# Designing an antibody Fv against mannose-6-phosphate isomerase

The target is mannose-6-phosphate isomerase.

Target sequence: MKNDNFRTALWTGKFLQLTLMSIEDEIGVEMHPNLDQFIRLEQGEGIIMMGDSRDNLNFRRKVRDAYAIIIPAGIWHNLINTGREPIKLYSIYAPPQHPWGTVHETREDAEENH

Starting Fv, numbered sequentially along each chain: VH: EVQLVESGGGLVQPGGSLRLSCAASGFTFDDYSMNWVRQAPGKGLEWVSYINYSGGSTYYADSVKGRFTISRDNAKNSLYLQMNSLRAEDTAVYYCARLLWDFDDDKFGNGFAYWGQGTLVTVSS VL: DIVMTQSPLSLPVTPGEPASISCRSSQSVLRGNYFNFFDWYLQKPGQSPQLLIYLGSKRFSGVPDRFSGSGSGTDFTLKISRVEAEDVGVYYCMQYLSGYTFGQGTRLEIK

The predicted pose of the binder on its target:
Amino acid sequence: MKNDNFRTALWTGKFLQLTLMSIEDEIGVEMHPNLDQFIRLEQGEGIIMMGDSRDNLNFRRKVRDAYAIIIPAGIWHNLINTGREPIKLYSIYAPPQHPWGTVHETREDAEENH
Amino acid sequence: EVQLVESGGGLVQPGGSLRLSCAASGFTFDDYSMNWVRQAPGKGLEWVSYINYSGGSTYYADSVKGRFTISRDNAKNSLYLQMNSLRAEDTAVYYCARLLWDFDDDKFGNGFAYWGQGTLVTVSS
Amino acid sequence: DIVMTQSPLSLPVTPGEPASISCRSSQSVLRGNYFNFFDWYLQKPGQSPQLLIYLGSKRFSGVPDRFSGSGSGTDFTLKISRVEAEDVGVYYCMQYLSGYTFGQGTRLEIK
């Protein structure tokens, strides 16, 4: 995987958006009310957390490379890096979430930019 | 039953070399990252080196970088530490250790759940 | 590097009495506001270290319930509600948020 940015929107279509991510610590708690998200881990290990509110992410599962995660619309979630290496993943949003060509170099950049 | 058995320790002169081995059994070895941890006589614990489950990533303590090489052979369920340019301060019991990581919801982390019995390395003239 | 500082370094106790060991990290070891990447280990005389408490507060399999861990972020405590003779040894804290760093150890002895 040739991506060291927190997020790089690699391709954006009408119905799908493909992003690459590199996660040093965590994605951050978020929820997408109007899209589903697919995630495939290519490197590293972590805990996917999901729940019905930002304060109660009680569904927790260990994930590592080759794992896939489906996050339905409306579900609060976070991915926590639990390993020594960055998590490398690709994600598909359906429909697109981020503007075409988005690059966030760090998680802090993603939090400041939308 | 998880078992880790170190071997290869002994007496060596400064500047010499040794290769430590750790034989693993009782678990799927290539699912787990592995570590070496050492303890100088009468002293505390010091992490030495890490290798991920596939052998694709390695990390070293600053005190051993450039002198020690961690490796693994997943077909033989074996972990290795090649120690070159040995110094008196490398004198220690060397342990191999397996991570806690378990697919149960309540057991995860990069801490050291299982340890071998250790093998003594003495570096002395 | 995150420095782990244990207190006390030596802890003589009478059997049946409680014991308490503190560990302070130079930086928070809390990942994602959820997980303390922090363990407690016991090394009994002549033995390899063994895991006691992981993620700051969870007992590893087979560890008696007289052992408990508490704290978060930078300040952690290991408590033994009633010390037994088999609890003698050196207790180490360890963080793994950034690298691996052990505390200096606390030697628990029966007086």
């Amino acid at each position: 995987m040739k991506n060291d940015n927190f997020r790089t929107a690699l391709w954006t279509g009408k119905f799908l958006q493909l992003t690459l991510m590199s996660i040093e610590d965590e994605i951050g708690v978020e929820m997408h009310p109007n899209l589903d998200q697919f995630i495939r881990l290519e490197q590293g290990e972590g805990i996917i957390m999901m729940g019905d509110s930002r304060d109660n992410l009680n569904f927790r599962r260990k994930v590592r490379d080759a794992y896939a995660i489906i996050i339905p619309a409306g579900i609060w979630h976070n991915l926590i890096n639990t390993g020594r290496e960055p998590i490398k993943l690709y994600s598909i949003y359906a429909p697109p979430q981020h503007p075409w060509g988005t690059v966030h170099e760090t998680r802090e950049d993603a939090e400041e930019n939308h | 039953e998880v078992q880790l058995v170190e071997s290869g320790g002994g007496l060596v002169q400064p500047g010499g070399s040794l290769r430590l081995s750790c034989a693993a059994s009782g678990f799927t070895f290539d699912d787990y990252s592995m570590n070496w941890v050492r303890q100088a006589p009468g002293k505390g614990l010091e992490w030495v080196s890490y290798i991920n489950y596939s052998g694709g990533s390695t990390y070293y303590a600053d005190s051993v970088k450039g002198r020690f090489t961690i490796s693994r052979d997943n077909a033989k369920n074996s972990l290795y530490l090649q120690m070159n340019s040995l110094r008196a301060e490398d004198t220690a019991v060397y342990y191999c250790a397996r991570l806690l990581w378990d697919f149960d919801d309540d057991k995860f982390g990069n801490g050291f759940a299982y340890w071998g019995q250790g093998t003594l390395v003495t570096v002395s003239s | 590097d995150i420095v782990m500082t244990q207190s006390p370094l030596s802890l003589p106790v009478t059997p049946g009495e409680p014991a308490s060991i503190s560990c302070r990290s130079s930086q928070s070891v809390l990942r994602g506001n959820y997980f303390n990447f922090f363990d407690w280990y016991l090394q009994k005389p002549g033995q390899s270290p063994q895991l006691l408490i992981y993620l700051g507060s969870k007992r590893f399999s087979g560890v008696p319930d007289r052992f408990s861990g508490s704290g978060s972020g930078t300040d952690f405590t290991l408590k033994i509600s009633r010390v037994e003779a088999e609890d003698v040894g050196v207790y180490y804290c360890m963080q793994y948020l950034s690298g691996y760093t052990f505390g200096q150890g606390t030697r628990l002895e029966i007086k």

All structures and binding effects here come from computer modelling, not measurement.

## 1. Heavy-chain 110, light-chain 35

The first mutant combines N to L at heavy-chain position 110 with F to E at light-chain position 35. N110 rests against target G83, and F35 against target I47, R60 and I80. The pair is predicted to hurt binding badly, so the starting design remains the current lead. No reliable complex emerges. A charge beside the isoleucines is plausibly costly, but either mutation could be responsible.

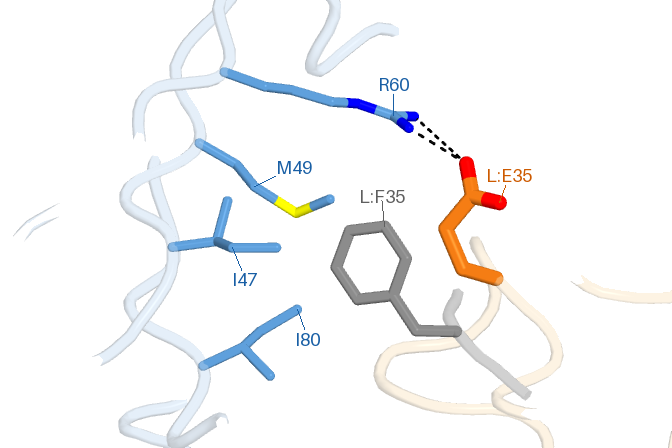
Light-chain F to E at position 35 (old side chain gray, new orange), with target I47, M49, R60 and I80 in blue. In every panel, a dashed line is a polar contact in that particular model; some don't hold up in repeat predictions, and the text doesn't count them.

## 2. Heavy-chain 57 and 108

The heavy chain takes S to T at position 57 and F to Y at 108. S57 hydrogen-bonds to target E85, while F108 lies against target I47, K62 and T82. These mutations compromise predicted affinity and are dropped. The model cannot place the mutant confidently; the added methyl or hydroxyl may fit poorly.

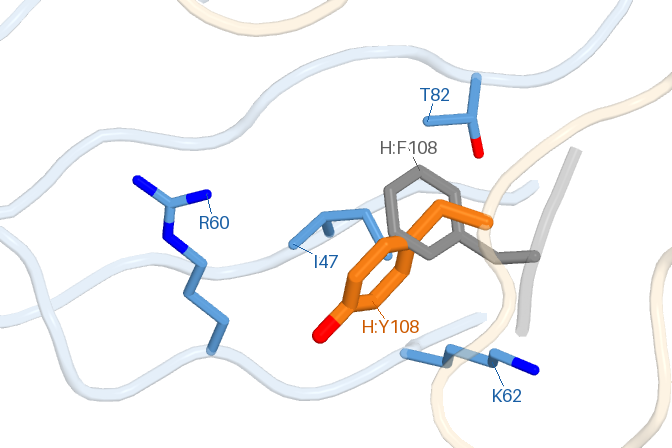
Heavy-chain F to Y at position 108, with target I47, R60, K62 and T82.

## 3. Light-chain 35

The only mutation is F to L at light-chain position 35, replacing the ring that meets target I47, R60 and I80. Carrying it, the binder is expected to bind far worse than the current lead, which stays. Its placement is again uncertain. Leucine is also hydrophobic, so both substitutions here suggest that the patch needs a broad aromatic face.

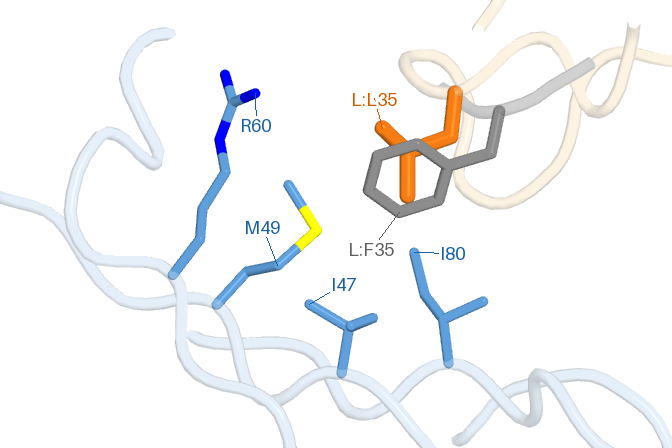
Light-chain F to L at position 35, with target I47, M49, R60 and I80.

## 4. Heavy-chain 53 and 110, light-chain 31

Heavy-chain Y to Q at position 53 and N to R at 110 accompany light-chain R to H at 31. Y53 contacts target R64 and hydrogen-bonds to D65; N110 touches target G83. R31 lies against target D25 and I80 and hydrogen-bonds to the N81 backbone. This mutant shows much poorer predicted binding and is discarded. Without a dependable structure, the cause is unclear, though histidine may lack arginine's reach.

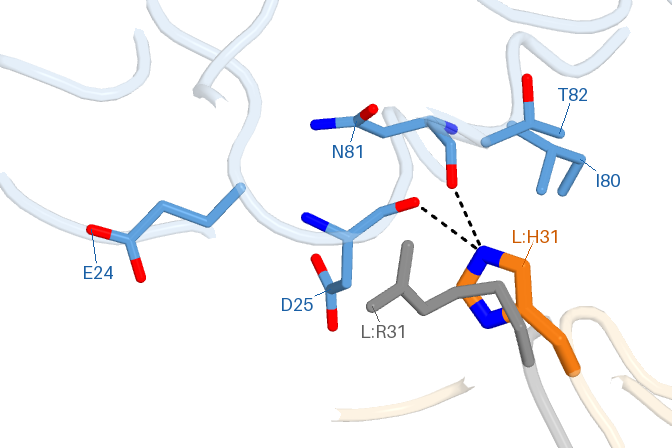
Light-chain R to H at position 31, with target E24, D25, I80, N81 and T82.

## 5. Heavy-chain 99

Next comes L to D at heavy-chain position 99, a CDR-H3 residue with no steady target contact. The mutation is predicted to help binding, and this mutant becomes the current lead. D99 sits near target E45, a like-charge pairing that cannot explain the gain. Light-chain Y96 and G99 acquire backbone hydrogen bonds to target R84, so the benefit may be indirect, through loop positioning.

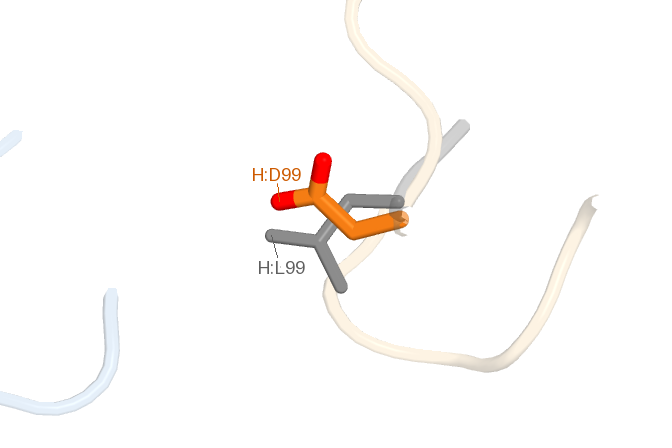
Heavy-chain L to D at position 99, with no target residue near enough to draw.

## 6. Heavy-chain 57 and 108, light-chain 97

This mutant has heavy-chain S to K at position 57 and F to H at 108, plus light-chain L to W at 97. S57 now grazes target E85, F108 covers target I47, K62 and T82, and L97 brushes target R84. Predicted affinity falls sharply, leaving the current lead in place. No convincing complex forms. Both mutants that make position 108 more polar fare poorly, though neither isolates it.

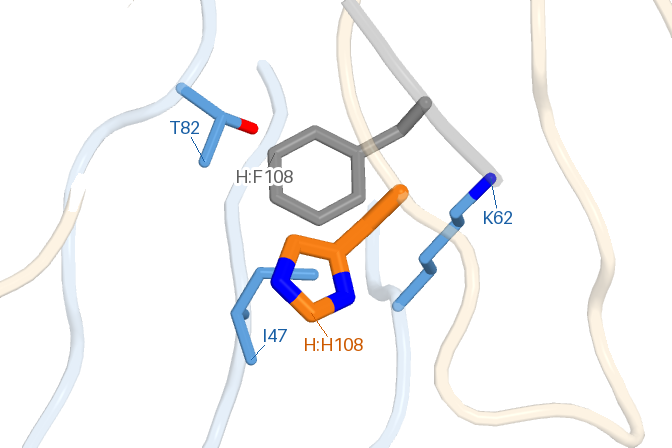
Heavy-chain F to H at position 108, with target I47, K62 and T82.

## 7. Light-chain 96

The mutation is Y to W at light-chain position 96, whose backbone hydrogen-bonds to target R84. In the model, the mutant binds like the current lead and is not adopted. The bond survives, presumably because it does not involve the ring. Heavy-chain N110 gains a hydrogen bond to the target T82 backbone without evident benefit.

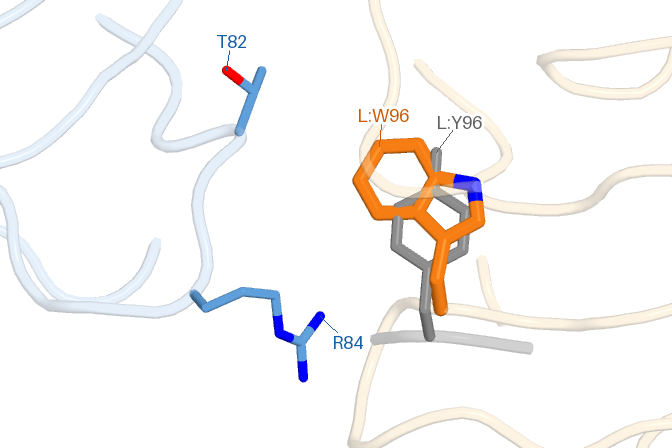
Light-chain Y to W at position 96, with target T82 and R84.

## 8. Heavy-chain 104 and 105

The heavy chain receives D to G at position 104 and D to E at 105. D104 makes a backbone hydrogen bond to target K62, and D105 skims target I47 and R60 through K62. The mutant shows far poorer computed binding and is dropped. G104 loses steady contact, and E105 only grazes target R60 and R61. Glycine may loosen the loop, outweighing new bonds from heavy-chain D31 and N110 to target R64 and T82, respectively.

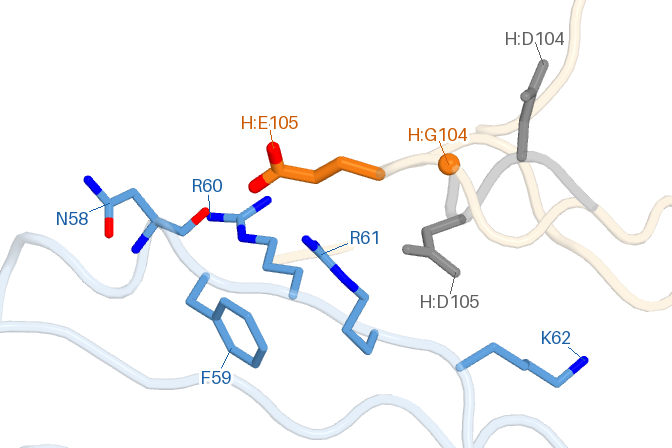
Heavy-chain D to G at position 104 and D to E at 105, with target N58 through K62.

## 9. Heavy-chain 59, light-chain 37 and 96

Heavy-chain Y to R at position 59 joins light-chain F to S at 37 and Y to P at 96. Y59 and Y96 engage target R84, and F37 rests on target T82. The combination is predicted to hurt binding severely and is set aside. The modelled arrangement is unreliable; charge repulsion, lost packing or a proline-distorted backbone could each contribute.

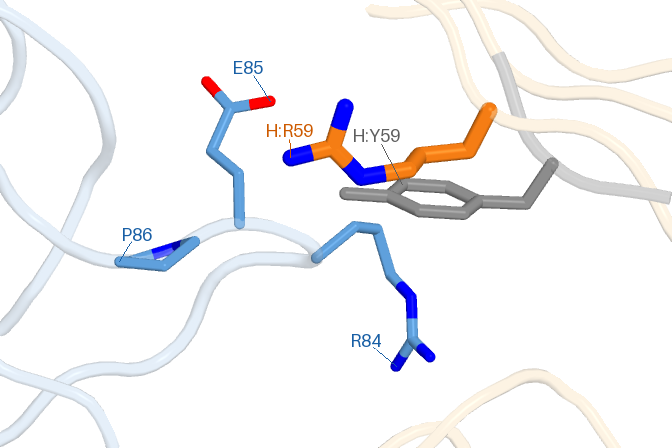
Heavy-chain Y to R at position 59, with target R84, E85 and P86.

## 10. Heavy-chain 33 and 53, light-chain 32

Heavy-chain S to N at position 33 and Y to N at 53 come with light-chain G to A at 32. S33 has no steady contact, Y53 meets target R64 and D65, and G32 grazes target E26 and I80. Together they boost predicted affinity and enter the current lead.

N33 brushes target E45, N53 keeps the D65 hydrogen bond, and A32 packs against E26 and I80. Heavy-chain N52, W101 and F103 gain packing on target E85, V63 and R64, respectively. Light-chain R31 leaves target I80, and the light-chain backbone bonds to R84 disappear. Closer packing may explain the gain, but no single mutation can be credited.

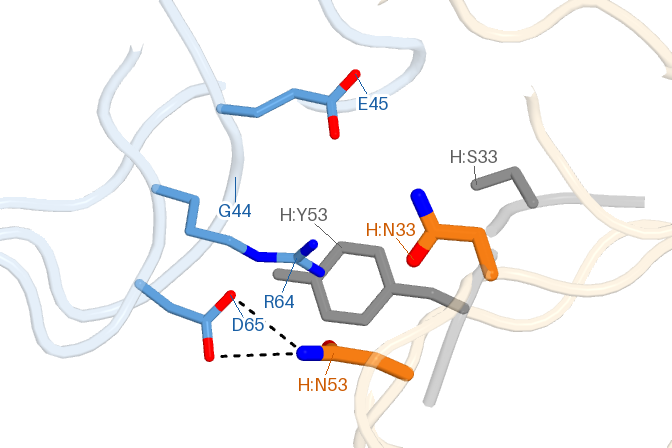
Heavy-chain S to N at position 33 and Y to N at 53, with target G44, E45, R64 and D65.

## 11. Heavy-chain 59

Here the mutation is Y to W at heavy-chain position 59, which lies against target R84 and E85. The mutant is expected to bind worse than the current lead and is not kept. W59 contacts only R84, and heavy-chain D105 loses its backbone bond to target K62. The larger ring may shift the binder's seating.

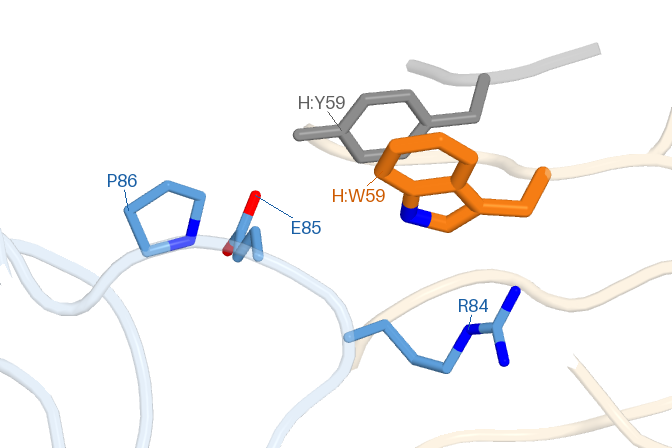
Heavy-chain Y to W at position 59, with target R84, E85 and P86.

## 12. Heavy-chain 103

F to Q at heavy-chain position 103 replaces a ring resting on target R64. Predicted binding is essentially unchanged, so the current lead stands. Q103 hydrogen-bonds to target Y67, while heavy-chain W101 loses contact with target V63. The polar bond may offset the lost packing.

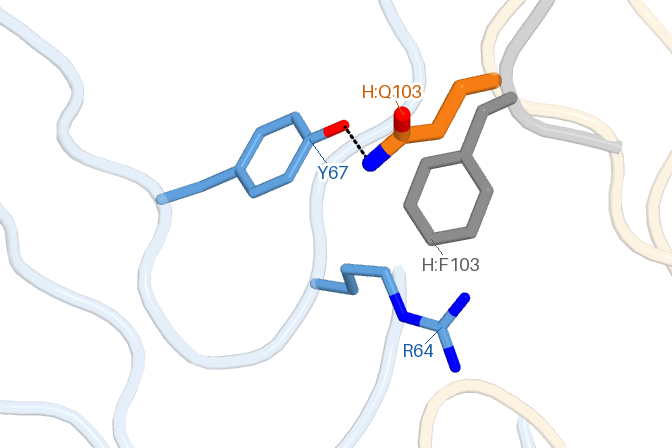
Heavy-chain F to Q at position 103, with target R64 and Y67.

## 13. Light-chain 99

G to A at light-chain position 99 alters a residue that only brushes target R84. Computed binding is neither helped nor hurt, and glycine stays. A99 makes the same faint contact, suggesting room for a methyl but little for it to grip.

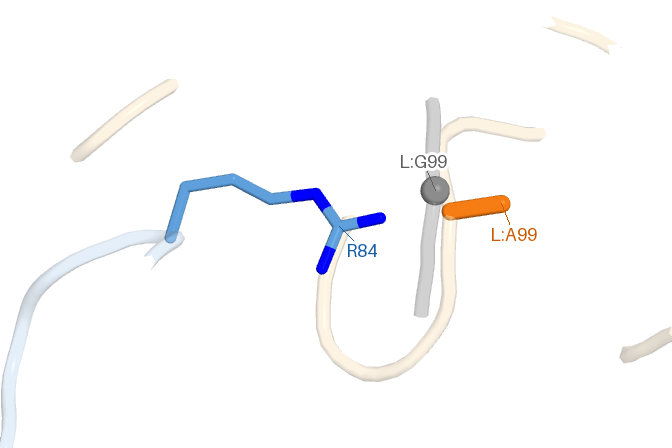
Light-chain G to A at position 99, with target R84.

## 14. Heavy-chain 53 and 105

The heavy chain takes N to R at position 53 and D to S at 105. N53 hydrogen-bonds to target D65, and D105 makes a backbone bond to target K62. The pair raises predicted affinity and joins the current lead. R53 forms a salt bridge with D65 and packs against target R64 despite their like charges, while S105 retains the backbone bond. The salt bridge is a plausible cause, though serine may also contribute.

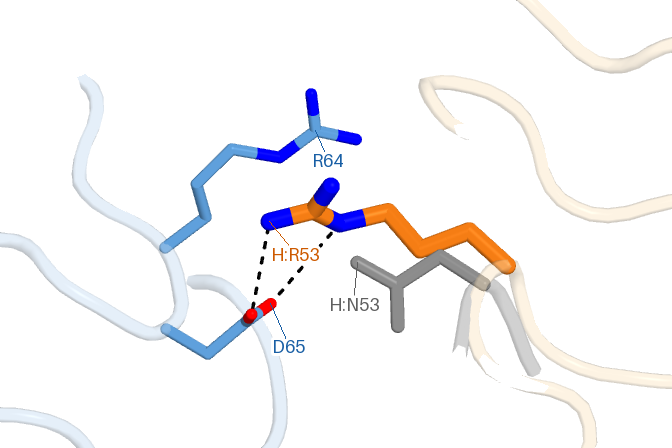
Heavy-chain N to R at position 53, with target R64 and D65.

## 15. Heavy-chain 30

D to S at heavy-chain position 30 changes a residue without steady target contact. The mutant is predicted to bind worse than the current lead and is dropped. S30 also stays clear. Heavy-chain D31 gains packing and a salt bridge with target R64, but heavy-chain F108 leaves target T82, and N110 loses target E45 and G83. The binder may have tilted.

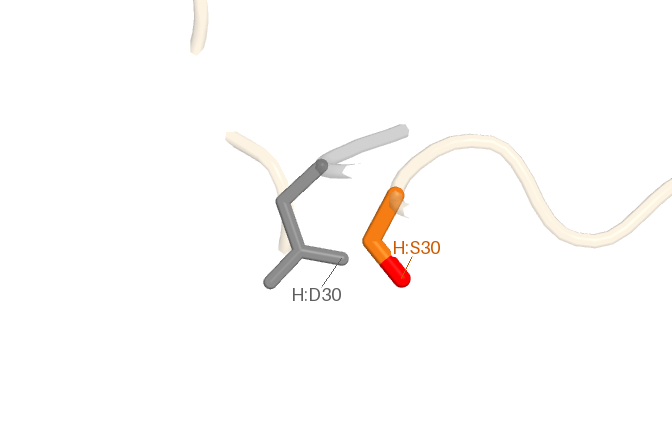
Heavy-chain D to S at position 30, with no target residue within drawing range.

## 16. Heavy-chain 100

L to A at heavy-chain position 100 shortens another side chain lacking steady target contact. This mutant shows poorer modelled binding, so leucine stays. A100 remains clear of the target. Light-chain Y34 gains target R60, but heavy-chain N110 loses its bond to target E45 and light-chain A32 leaves target E26. Leucine may support CDR-H3 from within.

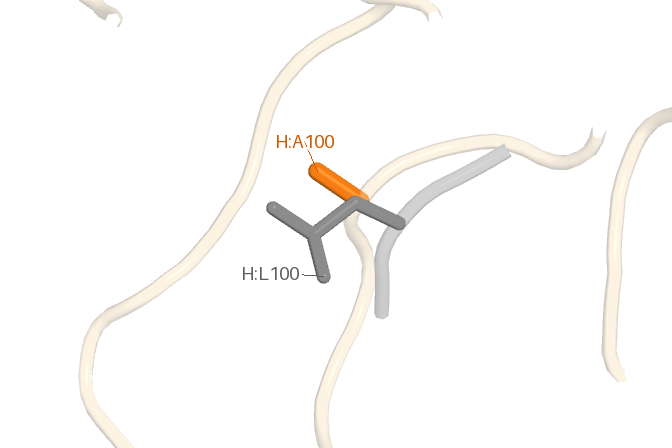
Heavy-chain L to A at position 100, with no target residue close enough to show.

## What the target wants

The best design is mutant 14. Relative to the start, it carries heavy-chain N33, R53, D99 and S105 and light-chain A32. Its predicted binding is far better, with moderate confidence in the interface.

Final sequence: VH: EVQLVESGGGLVQPGGSLRLSCAASGFTFDDYNMNWVRQAPGKGLEWVSYINRSGGSTYYADSVKGRFTISRDNAKNSLYLQMNSLRAEDTAVYYCARDLWDFDSDKFGNGFAYWGQGTLVTVSS VL: DIVMTQSPLSLPVTPGEPASISCRSSQSVLRANYFNFFDWYLQKPGQSPQLLIYLGSKRFSGVPDRFSGSGSGTDFTLKISRVEAEDVGVYYCMQYLSGYTFGQGTRLEIK

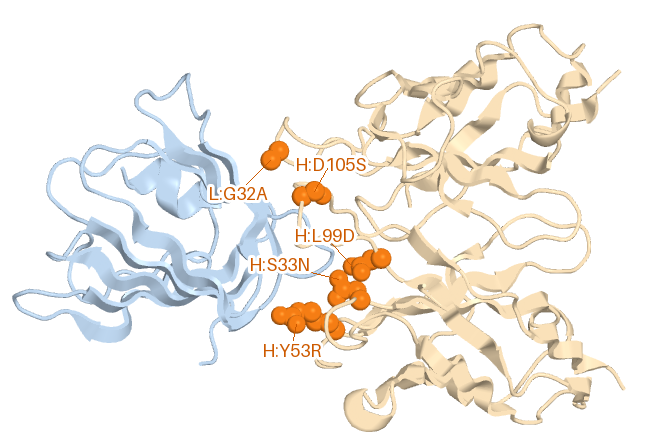
The final complex, with the target pale blue, the binder pale orange and side chains changed from the start as orange spheres.

The predictions favor aromatic rings over the target's I47, M49, I80 and T82 patch, most clearly light-chain F35, alongside light-chain Y34 and F37 and heavy-chain F108. Heavy-chain W101 covers target E45 and K62 through R64, while the CDR-H3 backbone at 102, 105 and 107 bonds to K62.

Around this core, the favored design pairs heavy-chain R53 with target D65, and small polar heavy-chain N52 and S57 with target E85. Heavy-chain Y50 and light-chain Y100 flank target R84. Heavy-chain N110 bonds to target E45, and light-chain R31 and A32 meet target D25 and E26.

The predictions argue against removing the light-chain 35 ring, enlarging heavy-chain Y59, or altering heavy-chain D104 and D105 to glycine and glutamate together. They also favor keeping heavy-chain D30, D99 and L100, which appear to matter without gripping the target directly.